Swapping side chains on a minibinder for a DinB-like protein

The target is a DinB-like domain-containing protein from Bacillales.

Target sequence: MDSSSIMIDLLLIKYKADQKWTRKVIEQLSEEDIIWSPTPESNSIANLIAHISGAASYWFEAAYFGAPLIEDRSNEFEGGLQMSKEQALEISNKSYDCIIQVLEMMKADPKRLLEQPYLHYPTFNSALLNNQSTILEMLLHQFRHLPSHTGQIIYIAKMRKGSLMWDRNLIQHI

Starting binder: MTVEELKELFDSFAESGNFDGLEEVAEYILKEIKKNGKATDEEFMLLAAIALIISDESYRRGMMDDDDD

Predicted starting complex, target first:
């Protein structure tokens, strides 16, 4: 069909998989596993979930829906960040739901991929993206980045549990 | 650079596992799209293919803890 629609469908498949994998991992963890760090300088699963949530809010809710920017994202890297298992499930699922919702809306109107993010955030800036970047650039930047955090969550969980209970096909692909 | 040349670079870099090369192809295509104000079907398909390959490599590196973050 339309190549932009095919690209969006592929992104949707991957983000829905990330949501499912993250949920299945968290469900197997204890409260202590959520906040555990491999070293004092390493992220915990709580940190990674907060980071995914900040990215969803900053790049998807704010840039696409005009939601208020979260300017201070320092808690994403805060040592000793507290997060319950229930919070981890709610935050991660909601973050991926937001990303998925934006992609579904873009699929209905793919010409928006070449538009710039919301202009009422003139301080919107990062090392690779700014308020002159297209939505396509934002999506591809996030898609290159966010899966590594899902992988890190899985790896830390394996450090704690030794092994994880998975769907057999999922384990073989990761 | 022509679309055929980009496809040849994509094929070579994907086969050899040269992820830096794939990133360079993607950056070139994004720059051309911004310059032209539109994207061709082949440009979207190359970007999608590169994104999927890089995304899978990012998973693999995160899972192994032996790669750069």
């Amino acid at each position: 069909m339309d190549s932009s629609s095919i690209m969006i469908d592929l992104l949707l498949i991957k983000y829905k998989a990330d949501q499912k994998w993250t949920r299945k991992v968290i469900e197997q963890l204890s409260e202590e596993d959520i906040i555990w760090s491999p070293t004092p300088e390493s992220n915990s699963i709580a940190n990674l979930i907060a980071h995914i949530s900040g990215a969803a809010s900053y790049w998807f809710e704010a840039a696409y829906f005009g939601a208020p920017l979260i300017e201070d994202r320092s808690n994403e890297f805060e040592g000793g960040l507290q997060m319950s298992k229930e919070q981890a499930l709610e935050i991660s699922n909601k973050s991926y739901d937001c990303i998925i919702q934006v992609l579904e809306m873009m699929k209905a109107d793919p010409k928006r991929l070449l538009e710039q993010p919301y202009l009422h955030y003139p301080t919107f800036n990062s090392a690779l993206l700014n308020n002159q970047s297209t939505i396509l650039e934002m999506l591809l930047h996030q898609f290159r980045h966010l899966p590594s955090h899902t992988g890190q969550i899985i790896y830390i969980a394996k450090m704690r549990k030794g092994s994880l209970m998975w769907d057999r096909n999922l384990i073989q692909h990761i | 650079m022509t679309v055929e040349e980009l496809k040849e670079l994509f094929d070579s870099f994907a086969e050899s596992g040269n992820f830096d090369g794939l990133e360079e192809v993607a950056e070139y295509i994004l720059k051309e799209i911004k310059k032209n104000g539109k994207a061709t079907d082949e440009e979207f398909m190359l970007l999608a293919a590169i994104a999927l390959i890089i995304s899978d490599e990012s998973y693999r590196r995160g899972m192994m803890d032996d790669d750069d973050d």

Every structure and outcome here comes from a computed prediction, not a measurement.

Problem: What do the binder swaps L30->V + D69->N do?

Solution: Predicted affinity decreases, so the starting design remains the reference, our best so far. L30, in the binder's second helix, rests against target L136, E137 and L140, while D69 in the tail has no stable partner. Shorter valine may not reach that patch, but the mutant cannot be placed reliably enough to tell.

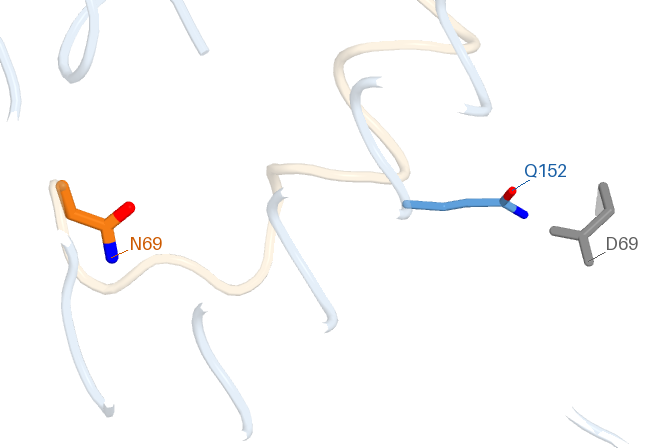
D69->N near target Q152, with the old side chain gray, the new one orange and target residues blue. Here and below, any dashes link polar atoms that lie close in one sampled model; the text follows the consensus of the predictions, so the two can differ.

Problem: How does the binder fare with D41->P + A51->E?

Solution: It ranks worse. In the reference's third helix, D41 hydrogen-bonds to target S3 and A51 sits against target F143. The mutant's position is uncertain, but proline cannot make that side-chain bond, and glutamate would bring bulk and charge to a greasy ring.

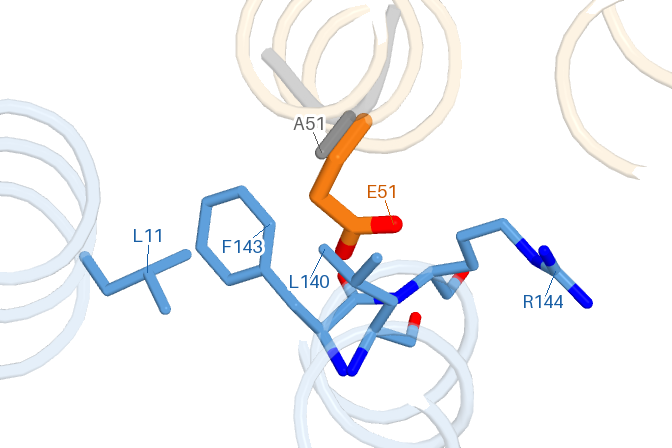
A51->E among target L11, L140, F143 and R144.

Problem: What comes of E23->F + Y59->E?

Solution: The ranking hardly moves, and the reference stays. The swaps remove binder E23's salt bridge to target R144, along with the Y59 ring that lies against target W21, P147 and T150. With no dependable model of the complex, the contacts cannot explain why this costs so little.

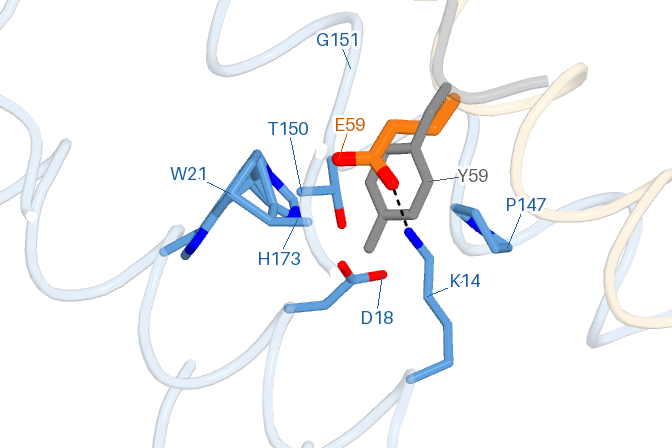
Y59->E with target residues including D18, W21, P147 and T150.

Problem: Does L30->K + I33->V change the prediction?

Solution: Predicted affinity stays about level, and neither swap is kept. The binder sits differently, with K30 forming a salt bridge to target E137 in place of leucine's contacts with L136 and L140. Binder V33 only grazes target L114, where isoleucine rested. The new charge pair may offset the lost packing.

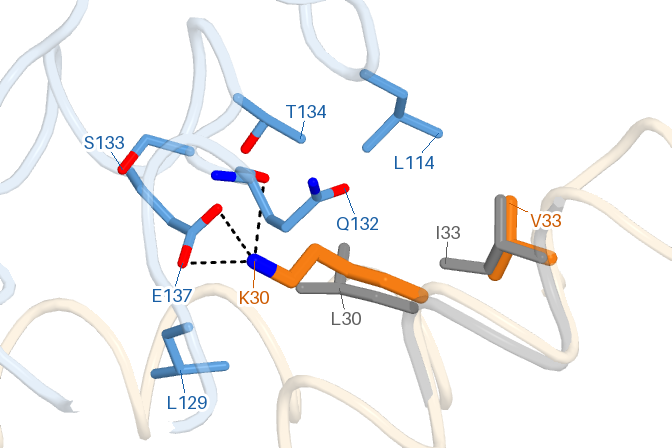
L30->K + I33->V near target L114, Q132 and E137.

Problem: What happens with F44->Y + Y59->F?

Solution: The modelled interaction gets much stronger, and this mutant becomes the reference. Both swaps are in the third helix. Y44 keeps phenylalanine's target neighbours, S3, S4, M7 and L113. F59 gives up the hydrogen bond to target D18 but retains W21, P147 and T150 and adds G151 and I154. Binder S58 also gains a hydrogen bond to the backbone of target S148. Dropping the hydroxyl may let ring 59 settle into a largely nonpolar site, though neither swap is tested alone.

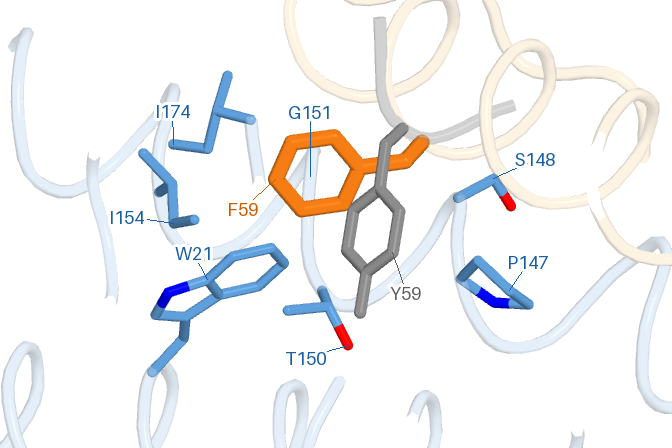
Y59->F among target W21, P147, T150, G151 and I154.

Problem: Where does S58->L + M63->W rank?

Solution: It ranks far worse. Binder S58 hydrogen-bonds to the target backbone at R144 and S148, and binder M63 lies against target G151. Leucine cannot make those bonds, and both replacements may be too bulky for such close quarters, although the mutant has no trustworthy placement to confirm it.

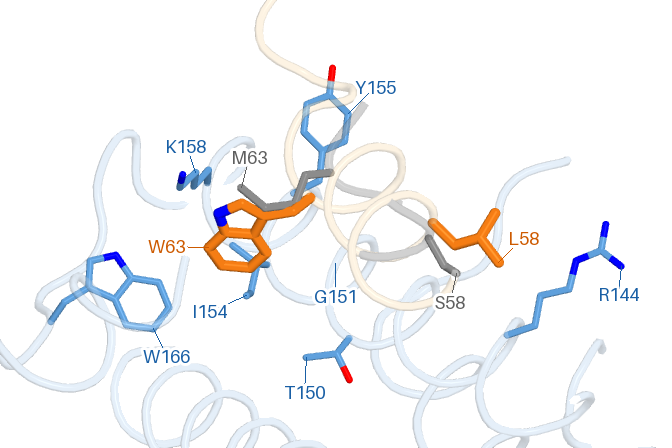
S58->L + M63->W near target R144, G151, I154 and Y155.

Problem: What is the effect of K38->R + A39->G?

Solution: Predicted affinity decreases sharply. Both binder loop residues only brush target L114; arginine still does, while glycine has no lasting contact. The binder shifts, gaining packing against target L10 and F143 but losing some against R144, E137 and L113. Glycine's flexibility may loosen the loop that positions the second and third helices.

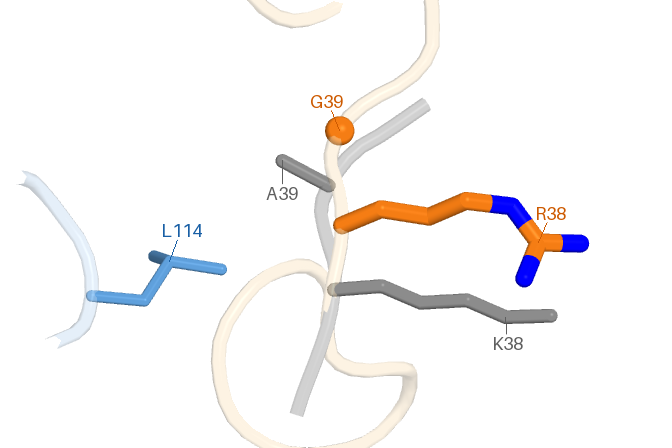
K38->R + A39->G beside target L114.

Problem: How does D41->F + D69->S compare?

Solution: The modelled interaction gets much weaker, and the binder's placement is unresolved. Phenylalanine cannot reproduce D41's hydrogen bond to target S3, whereas binder D69 has no regular partner to lose. Together with the earlier proline mutant, this suggests that aspartate suits position 41, though both carry a second swap.

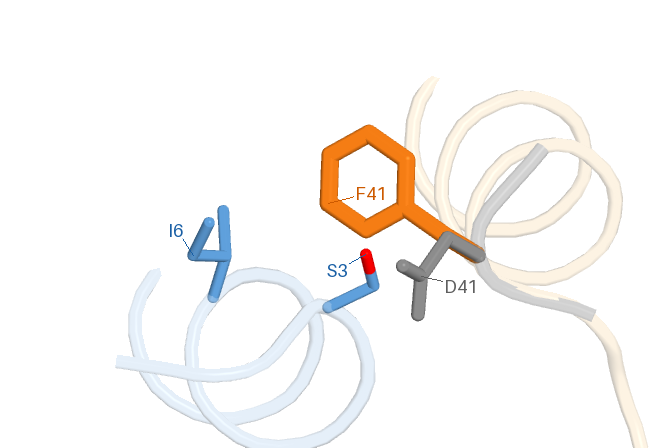
D41->F beside target S3 and I6.

Problem: What does I54->L do on its own?

Solution: Predicted affinity increases, and the swap joins the reference. Either side chain leans on target R144 from the third helix. Elsewhere, binder I33 and L52 gain contact with target L114 and F143, respectively. Binder E23 loses its packing against target R144, Y44 its contact with L113, and S58 its bond to S148. Leucine generally suits helices better than isoleucine, which may matter here, since the mixed contact changes offer no clear explanation.

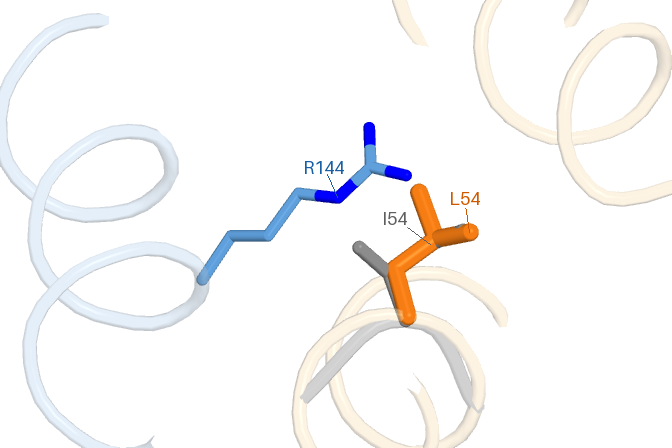
I54->L beside target R144.

Problem: What follows from K34->R + D65->G?

Solution: The mutant ranks better and takes over as the reference. In the second helix, R34 preserves lysine's salt bridge to target E137 and lies against Q132, where lysine bonded to the backbone. In the tail, G65 just reaches target Y155, and the neighbouring D66 backbone gains a hydrogen bond to target Q152. Binder S58 recovers its bond to target S148, while binder I33 leaves L114. Glycine may help the tail approach the target, but the arginine could matter as much.

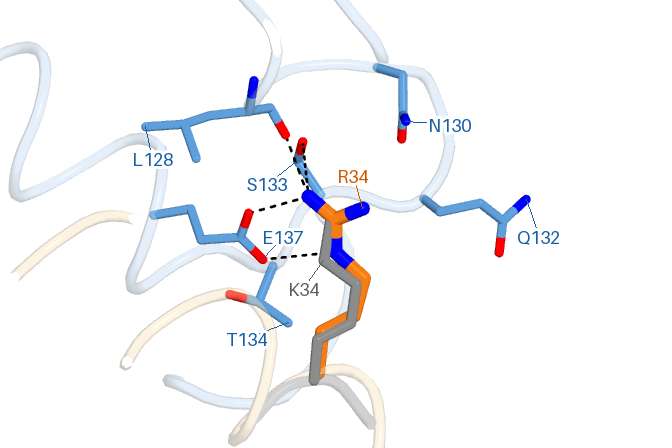
K34->R with target residues including Q132, S133 and E137.

Problem: How does the prediction respond to G37->L + D56->Q?

Solution: There is a large decrease in predicted affinity. Binder G37 only skims target L114, and D56 in the third helix has no consistent partner in the reference, so direct contacts explain little. The mutant's placement is unreliable, but its loop may need a backbone bend that glycine makes more easily than leucine.

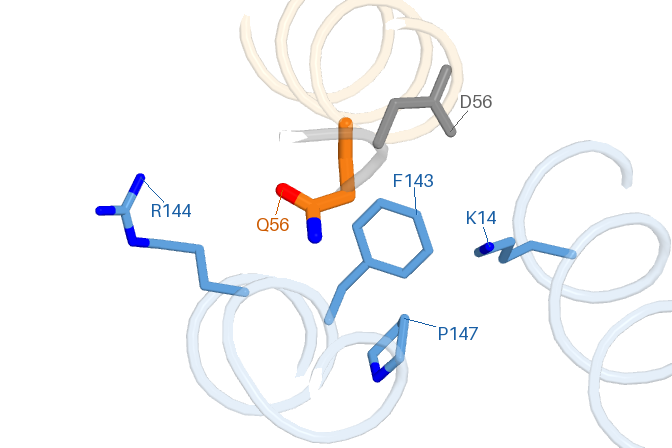
D56->Q near target K14, F143, R144 and P147.

Problem: What about S55->D + F59->L?

Solution: This pair ranks far worse. Binder D55 keeps serine's contact with target F143 and gains a salt bridge to K14, but sits near the like charge of D18. L59 holds target P147 and T150 while losing W21, G151 and I154, and binder L52 slips off F143. Charge repulsion, reduced packing or both could outweigh the new bridge.

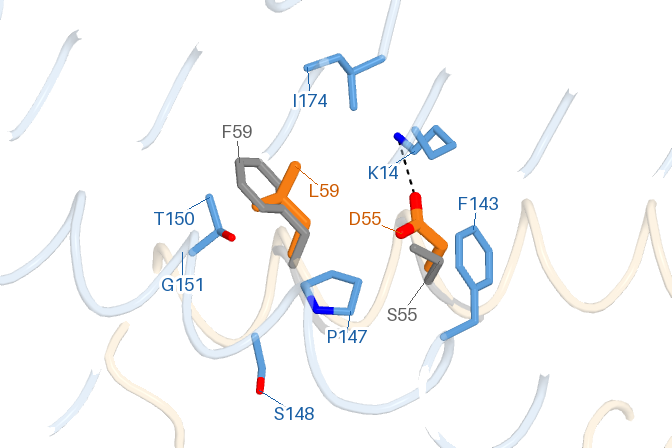
S55->D + F59->L near target K14, F143, P147 and T150.

Problem: Where does E27->W + Y44->N leave the binder?

Solution: Its modelled interaction is much weaker. In the second helix, W27 keeps glutamate's contact with target L128 and adds E137. N44 hydrogen-bonds to target S3 and S4 but abandons M7, L113 and L136, which tyrosine covers in the current reference. The new polar bonds probably cannot make up for that hydrophobic surface, though tryptophan may share the blame.

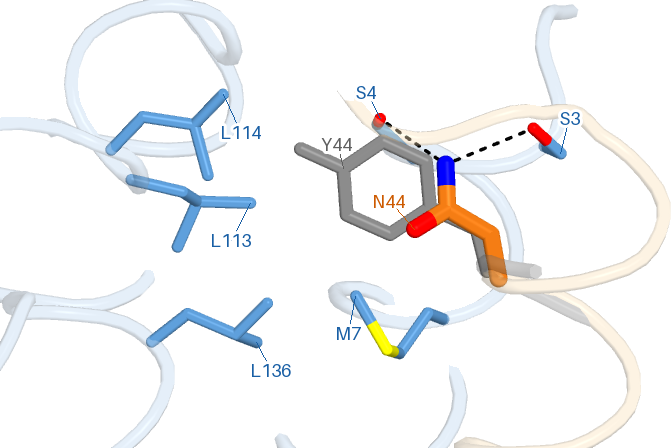
Y44->N among target S3, S4, M7, L113 and L136.

Problem: What results from E27->A + S58->E?

Solution: Predicted affinity decreases. Binder A27 no longer reaches target L128. E58 forms a salt bridge with target R144 but gives up serine's bonds to the R144 and S148 backbone. As with the leucine mutant, a small hydrogen-bond donor seems preferable at 58, although the loss at 27 may also count.

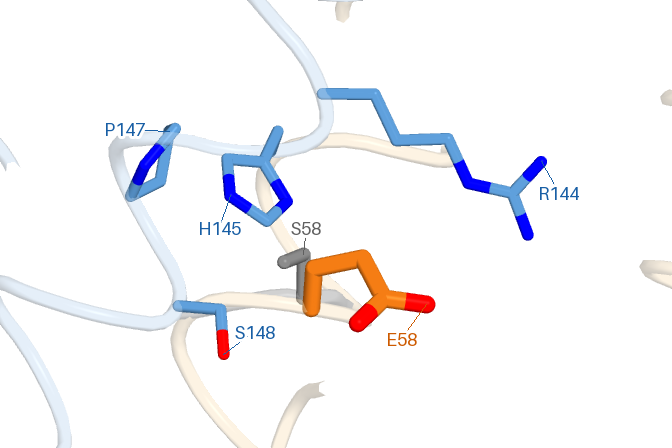
S58->E near target R144, H145, P147 and S148.

Problem: How does A26->Q + D67->F turn out?

Solution: The modelled interaction gets stronger, and both swaps are kept. Q26 in the second helix lightly touches target L140, where alanine had no steady partner. In the tail, D67 only grazed target Q152, whereas F67 settles against Q152, Y155 and I156. Binder E57 gains a salt bridge to target R144, and binder S58 packs against that arginine while losing its S148 bond. The ring's added hydrophobic contact is a plausible cause, though it is not isolated.

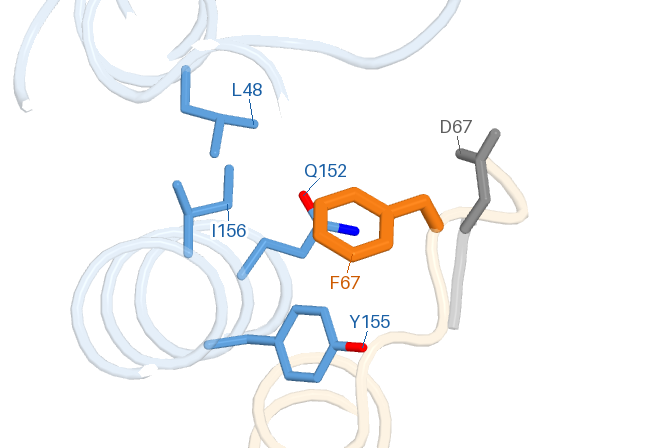
D67->F among target L48, Q152, Y155 and I156.

That mutant is the best overall, ranking far better than the start with a confidently predicted interface. It carries A26->Q + K34->R + F44->Y + I54->L + Y59->F + D65->G + D67->F.

Final binder: MTVEELKELFDSFAESGNFDGLEEVQEYILKEIRKNGKATDEEYMLLAAIALILSDESFRRGMMGDFDD

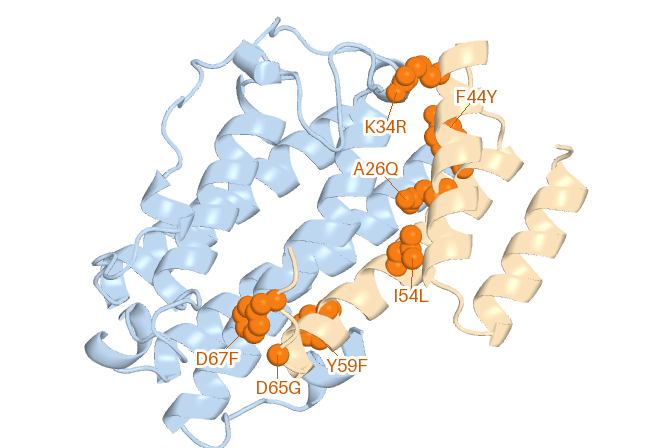
The final complex, with the target pale blue, the binder pale orange and side chains that differ from the start as orange spheres.

The predictions favor a binder whose third helix lays nonpolar side chains along target M7, L10, L140 and F143, with an aromatic ring toward each end. Binder Y44 covers target M7, L113 and L136, and binder F59 meets W21, P147 and I154. Between them, leucine is preferred to isoleucine at 54. A tail with G65 and F67 extends the interface to target Q152, Y155 and I156.

Around that core, the favored binder pairs R34 with target E137, acidic E23 and E57 with target R144, and D41 with target S3, while its small S58 bonds to the target backbone. Most of the evidence comes from paired swaps, but it argues against shrinking the ring at binder position 44, enlarging 58, adding negative charge at 51 or 55, replacing D41 or disturbing the loop from 37 to 39. Leucine at 59 also looks unfavorable, although the level result with glutamate leaves the need for a ring there less certain.